Edits to a nanobody against a Streptomyces DUF3253 protein

The target is a DUF3253 domain-containing protein from Streptomyces.

Target sequence: MDFNITAQEEALLLRIREDLHAGSTPREDDLAAELGDEVRGRVRSLGARGWLVVRPAPDGTVYVEGLSSLAESALSNRRDVGDQ

Starting nanobody, numbered sequentially along the chain: QVQLQESGGGLVQPGGSLRLSCAASGFTFRNWIMSWVRQAPGEGREWVSYIIIMTGRAYYADSVKGRFTIARDNVKNTLYLLMDSLKSDDTAVYYCARVNFAADDIIDPAGYDVWGQGTQVTVSS

In silico complex, binder last:
């Protein structure tokens, strides 16, 4: 069954939510340093699709201020498989 | 350095079981999607299973569904493949691999950026 987000989008949203929950506003540059430059396109796509609240800055960087309520609901509707 | 190291392969009779392990180091394991891939003699690489490490959500190739279980331990940074009801067709070198966030098709091994050395599984009577 297809979901409304891909597994890579799910993984990235979960990584971002971890920072937001801890009180940080992750920067695209820092995510790219950790996960590879290719995540920049995914961050921008999620922002354009309304899953992320993204803020541009004059220095050309991007911050993620939050997940939208739709993104939070999508992550909450997925069932976790237990740890092994 | 980013590294993956498989272990747990061996010789087993048809119908037997094995547990493969993949120790991960040098990266934040829980943030990634991880995959098992196998390569039988003279064959191309075949995707077996992947797991979203943070949630444990897992997906399987039709050829192994119901027989294999992918799992992980986030404390030990270790990926597992629990293999039951083994058949001669399961004979292969098994690799763990990390899925690149840029990959368009998660089940295509061409999109994996870090690979282990492999562990041999041989199913023979």
């Amino acid at each position: 069954m297809d979901f409304n987000i891909t597994a890579q989008e799910e993984a990235l949203l979960l990584r971002i939510r971890e920072d937001l929950h801890a009180g940080s506003t992750p920067r695209e540059d820092d995510l790219a340093a950790e996960l590879g430059d290719e995540v920049r396109g995914r961050v921008r796509s999620l922002g354009a699709r309304g899953w992320l609240v993204v803020r541009p800055a004059p220095d050309g960087t991007v911050y993620v201020e939050g997940l939208s309520s739709l993104a939070e609901s999508a992550l909450s509707n997925r069932r976790d498989v237990g740890d092994q | 350095q980013v590294q993956l190291q498989e272990s747990g392969g061996g010789l087993v009779q048809p119908g037997g079981s094995l547990r493969l392990s993949c120790a991960a180091s040098g990266f934040t394991f829980r943030n990634w999607i991880m995959s098992w891939v196998r390569q039988a003699p003279g064959e191309g690489r075949e995707w077996v299973s992947y797991i979203i490490i943070m949630t444990g959500r897992a997906y399987y190739a039709d050829s192994v569904k119901g027989r294999f279980t992918i799992a992980r331990d986030n404390v030990k940074n270790t990926l597992y493949l629990l293999m039951d009801s083994l058949k001669s067709d399961d004979t292969a070198v098994y690799y763990c691999a990390r899925v690149n966030f840029a990959a368009d098709d998660i089940i295509d091994p061409a999109g994996y950026d870090v690979w282990g050395q492999g562990t041999q599984v041989t199913v023979s009577s």

Every structure and binding outcome here is a computed prediction, with no experimental measurement behind it.

1. The first candidate combines N100G and I106V in CDR3. The binder's Asn100 only grazes target Gln8 and Glu38, while its Ile106 rests on target Ala7 and Gln8. This variant's predicted engagement with the target intensifies, and it becomes the incumbent. The binder gains contacts from Phe101 to target Gln8 and from Thr55 to target Leu14, although Ala102 loses a backbone hydrogen bond to target Arg42 and Val106 keeps only Gln8. Smaller residues may let the loop settle differently, but neither edit can be credited alone.

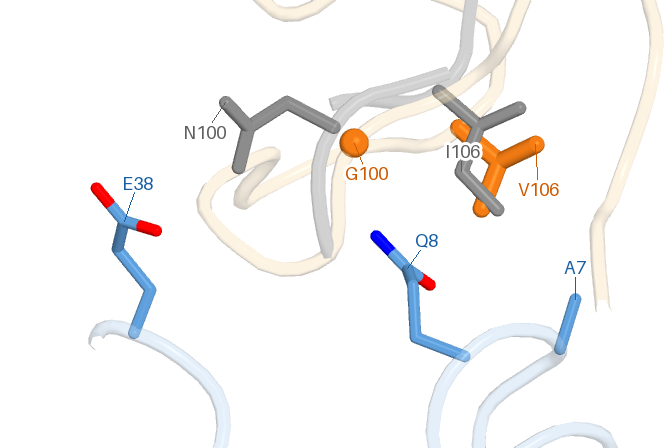
N100G and I106V near target Ala7, Gln8 and Glu38, with old side chains gray, new ones orange and target residues blue. In every panel, a dashed line is a polar contact in that particular model; the description keeps to bonds found in a majority of the models.

2. R57W replaces a CDR2 arginine that forms a salt bridge with target Glu10 and lies against the like-charged target Arg78 and Arg79. Carrying R57W, the modelled complex appears less stable than the incumbent. Tryptophan touches all three plus target Gly82, and hydrogen bonds to the Arg79 backbone, but this apparently cannot repay the lost charge pair.

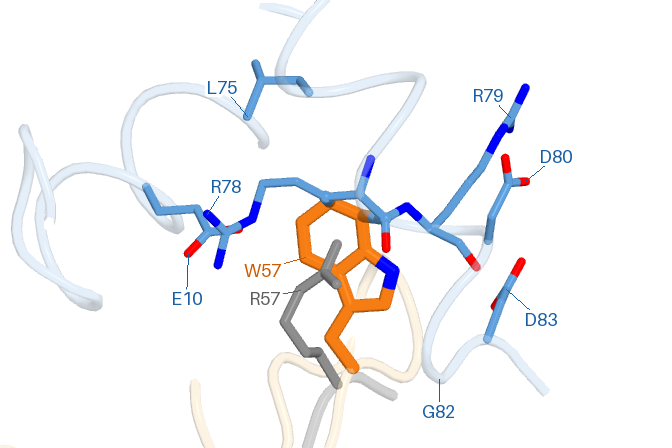
R57W beside target Glu10, Arg78, Arg79 and Gly82.

3. I33L and I52W change two binder isoleucines: Ile33 in CDR1 covers target Ala7, Gln8 and Ala11, and Ile52 in CDR2 meets target Ala7 and Glu10. Together they are predicted to impair binding severely. No reliable bound arrangement emerges. This stretch of helix may leave little room for reshaped or larger side chains, though either edit could be responsible.

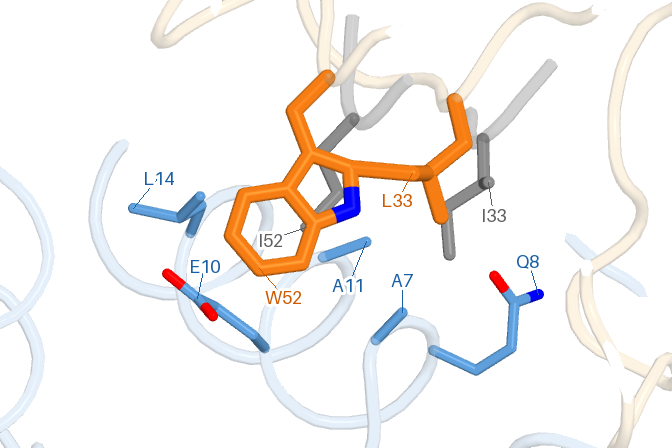
I33L and I52W with target Ala7, Gln8, Glu10, Ala11 and Leu14.

4. D104Y alters a CDR3 aspartate that just brushes target Gln8 and Arg42. In this variant, the computed bond with the target is about as strong as in the incumbent, so Asp104 stays. Tyrosine merely skims Gln8, which suggests a peripheral position.

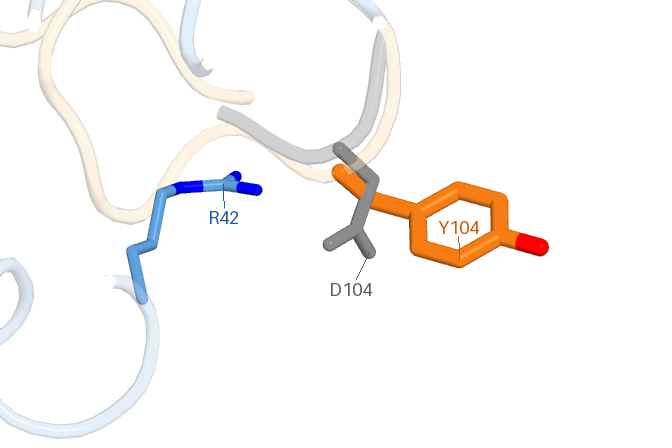
D104Y near target Arg42.

5. T55S removes a methyl group from a CDR2 threonine that leans on target Leu14. Predicted binding after T55S is much stronger, making this the incumbent. Ser55 hydrogen bonds to target Glu10, while the binder's Ile52 gains target Ala11 and its Phe101 settles against target Arg42. Losing the methyl plausibly frees the hydroxyl to face the carboxylate.

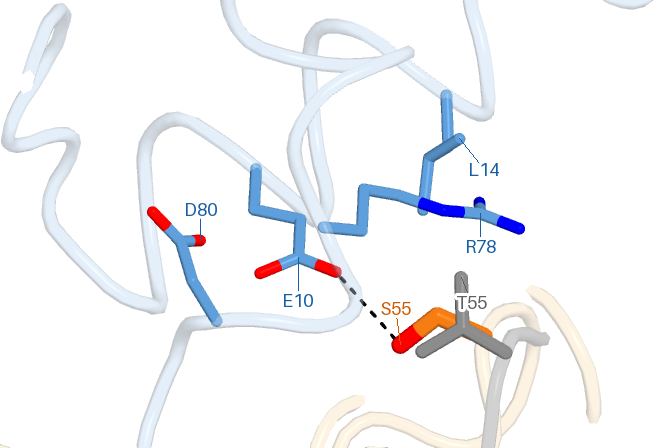
T55S among target Glu10, Leu14, Arg78 and Asp80.

6. The binder is altered by W32Y, where a CDR1 tryptophan sits against target Leu35. Its predicted grip stays about as it was, and Trp32 is retained. Tyrosine also covers Leu35, so either aromatic ring seems adequate, even though the binder's Phe101 loses its packing against target Arg42.

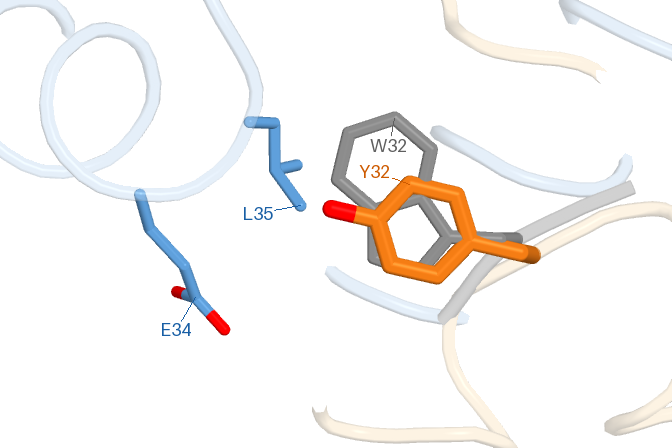
W32Y next to target Glu34 and Leu35.

7. F101S removes a CDR3 ring that contacts target Gln8, Ala11, Leu12, Leu35, Val39 and Arg42, spanning two helices. The variant's engagement with the target is expected to fade. Serine hydrogen bonds to target Glu38 and the Leu35 backbone, but the binder's Ala103 loses its backbone bond to Arg42. The new polar contacts probably cannot make up for vacating a largely hydrophobic groove.

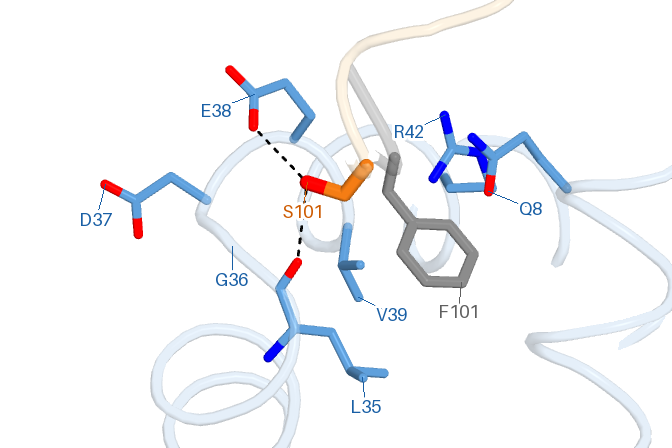
F101S with target Gln8, Leu35, Glu38, Val39 and Arg42.

8. S55T and D105S come together. The binder's Ser55 hydrogen bonds to target Glu10, while its Asp105 in CDR3 has no persistent contact. With both edits, the modelled complex appears far less stable than the incumbent. Thr55 trades the Glu10 bond for target Leu14, binder Ile52 leaves target Ala11, and Ser105 hardly reaches target Gln8. Given candidate 5, threonine is the likely main cause.

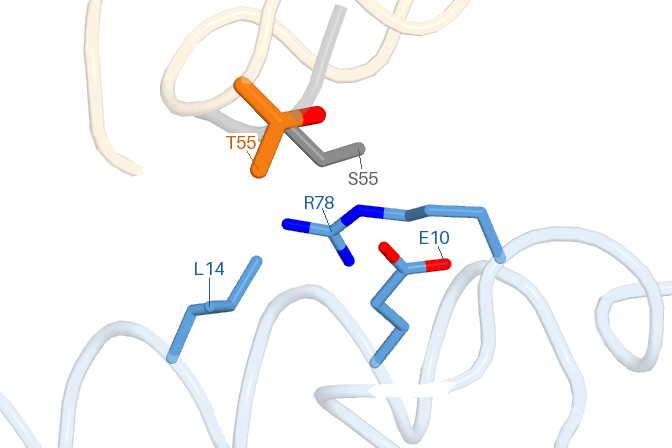
S55T beside target Glu10, Leu14 and Arg78.

9. S55Q puts a longer polar side chain in place of the serine bonded to target Glu10. It is predicted to impair binding. Glutamine makes only glancing contact with target Glu10 and Leu14, and binder Ile52 again loses target Ala11. The position seems to need a small side chain as well as a hydrogen bond donor.

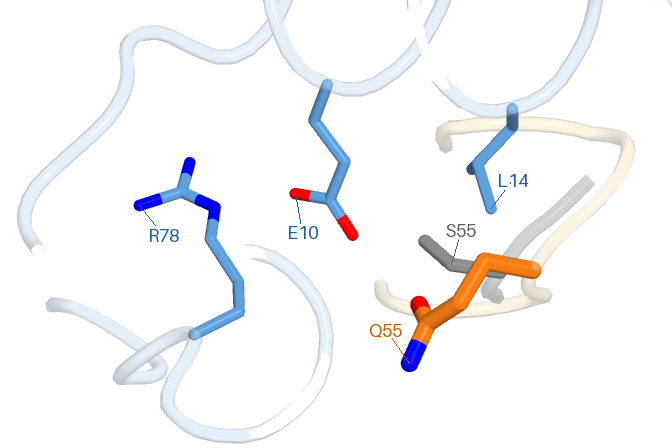
S55Q beside target Glu10, Leu14 and Arg78.

10. F101L swaps the binder's ring between the two target helices for an aliphatic side chain. In this variant, the computed bond with the target is far weaker than in the incumbent. Leucine keeps the backbone hydrogen bond to target Arg42 but lies only against target Leu35 and Glu38. Hydrophobicity alone is apparently insufficient, though the contacts do not explain why leucine costs more than serine.

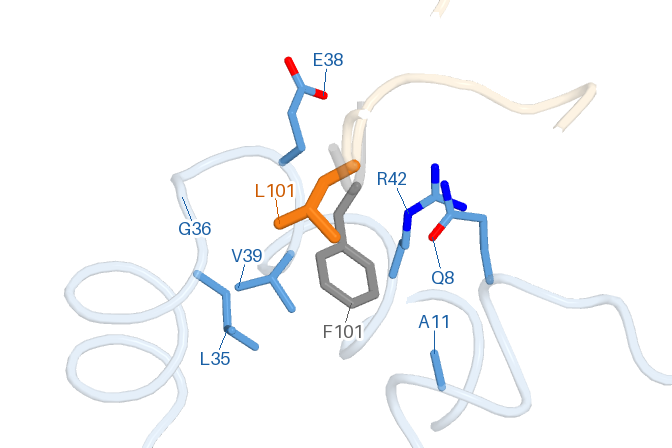
F101L among target Gln8, Ala11, Leu35, Glu38, Val39 and Arg42.

11. W32V shrinks the CDR1 residue covering target Leu35. Predicted binding after W32V is much weaker. Valine makes no lasting contact, binder Asn31 comes off target Arg15, and binder Phe101 loses target Ala11 and Leu12. Since tyrosine is tolerated, a large ring probably both reaches Leu35 and braces neighboring binder residues.

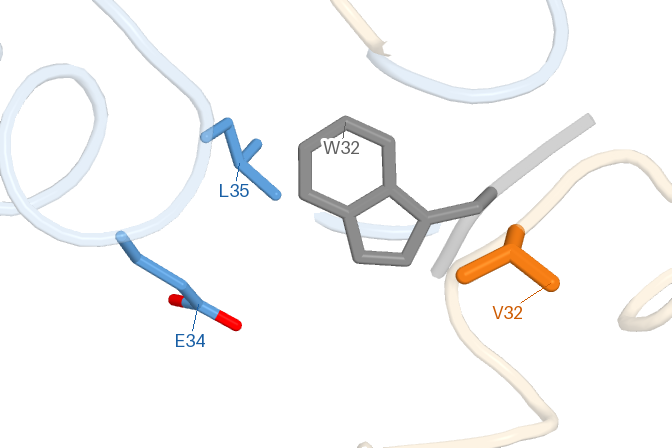
W32V next to target Glu34 and Leu35.

12. The binder is altered by Y50M and F101L, affecting the CDR2 tyrosine on target Ala7 and the phenylalanine in the groove. Its predicted grip loosens sharply. The model finds no dependable placement on the target. F101L is already costly alone, so the effect of Y50M cannot be separated out.

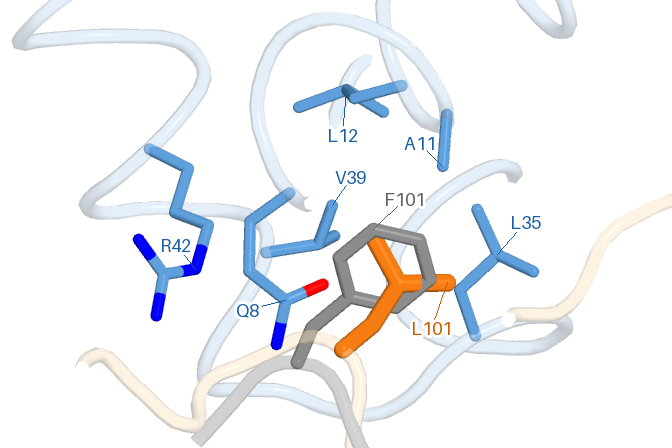
F101L, overlaid on the earlier design's pose, with target Gln8, Ala11, Leu12, Leu35, Val39 and Arg42.

13. N31F replaces a CDR1 asparagine that touches target Arg15 and hydrogen bonds to target Glu34. The variant's engagement with the target is expected to intensify, and it takes over as the incumbent. Phenylalanine gives up the hydrogen bond but spreads across target Arg15, Glu18 and Glu34. The carbon stems of these charged residues likely offer a useful surface for a flat ring.

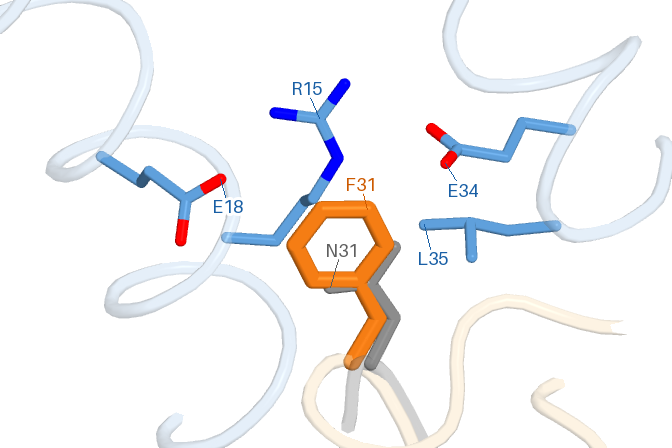
N31F with target Arg15, Glu18, Glu34 and Leu35.

14. F31R and I52L change that ring and the CDR2 isoleucine lying on target Ala7, Glu10 and Ala11. Carrying both, the modelled complex appears far less stable than the incumbent. There is no trustworthy bound structure to inspect. Arginine might be repelled by target Arg15, or leucine might fit the helix poorly, but the pair leaves this unresolved.

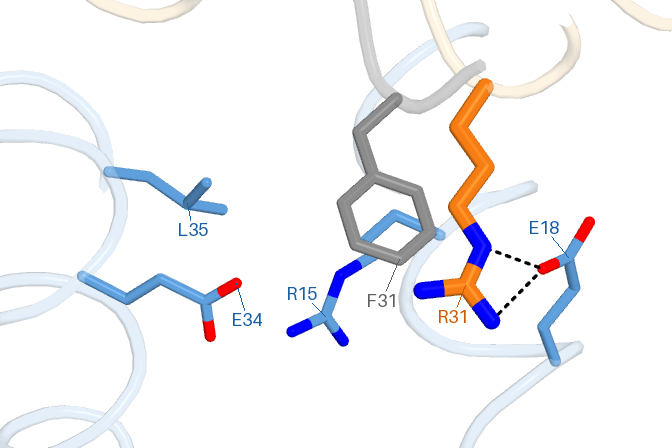
F31R with target Arg15, Glu18, Glu34 and Leu35.

15. R30N removes the CDR1 arginine that forms a salt bridge with target Glu18. The edit is predicted to impair binding. Asparagine finds no stable partner, and binder Phe31 also loses Glu18. The charge pair probably helps hold this part of the loop against the helix.

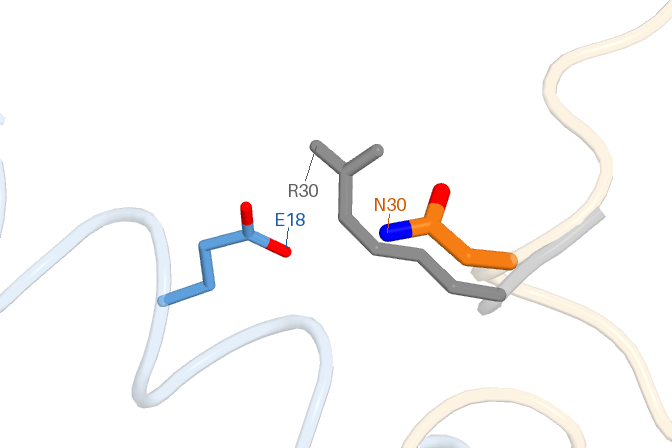
R30N near target Glu18.

16. F31M substitutes a flexible chain for the binder's ring across target Arg15, Glu18 and Glu34. In this variant, the computed bond with the target is far weaker than in the incumbent. Methionine retains only Arg15, suggesting that the ring's breadth and rigidity matter more than simply being nonpolar.

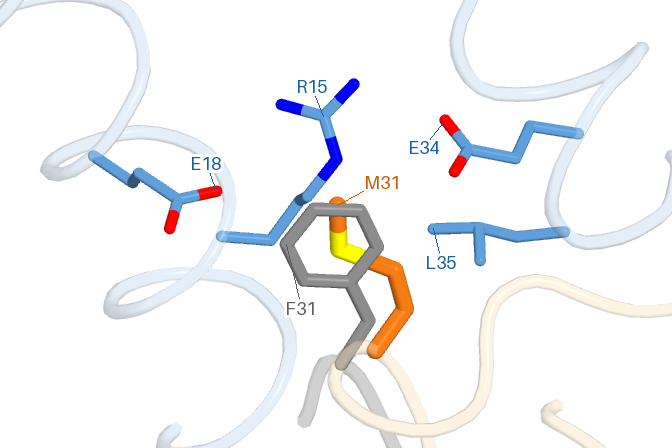
F31M with target Arg15, Glu18, Glu34 and Leu35.

17. F101I puts a beta-branched residue in place of the CDR3 ring that bridges the target helices. Predicted binding after F101I is about the same, and the incumbent keeps Phe101. Isoleucine nestles against target Gly36, Val39 and Arg42 and preserves the backbone bond to Arg42. Packing against Val39 and Arg42, which serine and leucine both lack, may be what counts, although those two were tried before Phe31 was present.

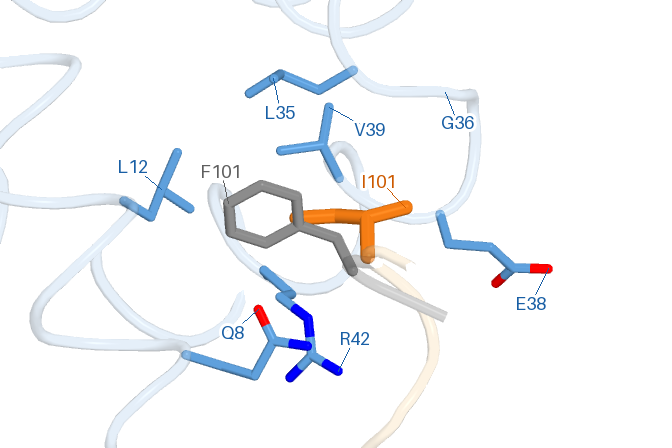
F101I among target Leu35, Gly36, Val39 and Arg42.

The best design overall is candidate 13, which carries N31F, T55S, N100G and I106V. It is predicted to bind far better than the starting nanobody, and its interface is modelled with confidence.

Final sequence: QVQLQESGGGLVQPGGSLRLSCAASGFTFRFWIMSWVRQAPGEGREWVSYIIIMSGRAYYADSVKGRFTIARDNVKNTLYLLMDSLKSDDTAVYYCARVGFAADDVIDPAGYDVWGQGTQVTVSS

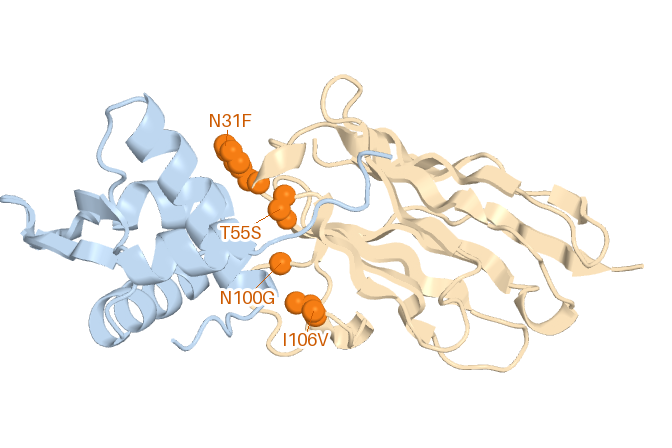
The whole final complex, with the target pale blue, the binder pale orange, and N31F, T55S, N100G and I106V as orange spheres.

For this target, the predictions favor a well-shaped hydrophobic residue at binder position 101, either phenylalanine or isoleucine, reaching target Val39 and Arg42. Around it, the CDR3 backbone hydrogen bonds to target Gln8 and Arg42, and the binder's Gly100 and Val106 are favored as a pair. In CDR1, the preferences are Arg30 for target Glu18, Phe31 across target Arg15, Glu18 and Glu34, and tryptophan or tyrosine at 32 over target Leu35. In CDR2, the small Ser55 and the positive Arg57 both engage target Glu10.

The predictions argue against giving up either salt bridge, enlarging the binder's Ser55, or placing methionine at 31, valine at 32, or serine or leucine at 101. The binder's Ile33, Tyr50 and Ile52, clustered around target Ala7, are safest left alone, though they were changed only in double edits and their individual importance remains uncertain.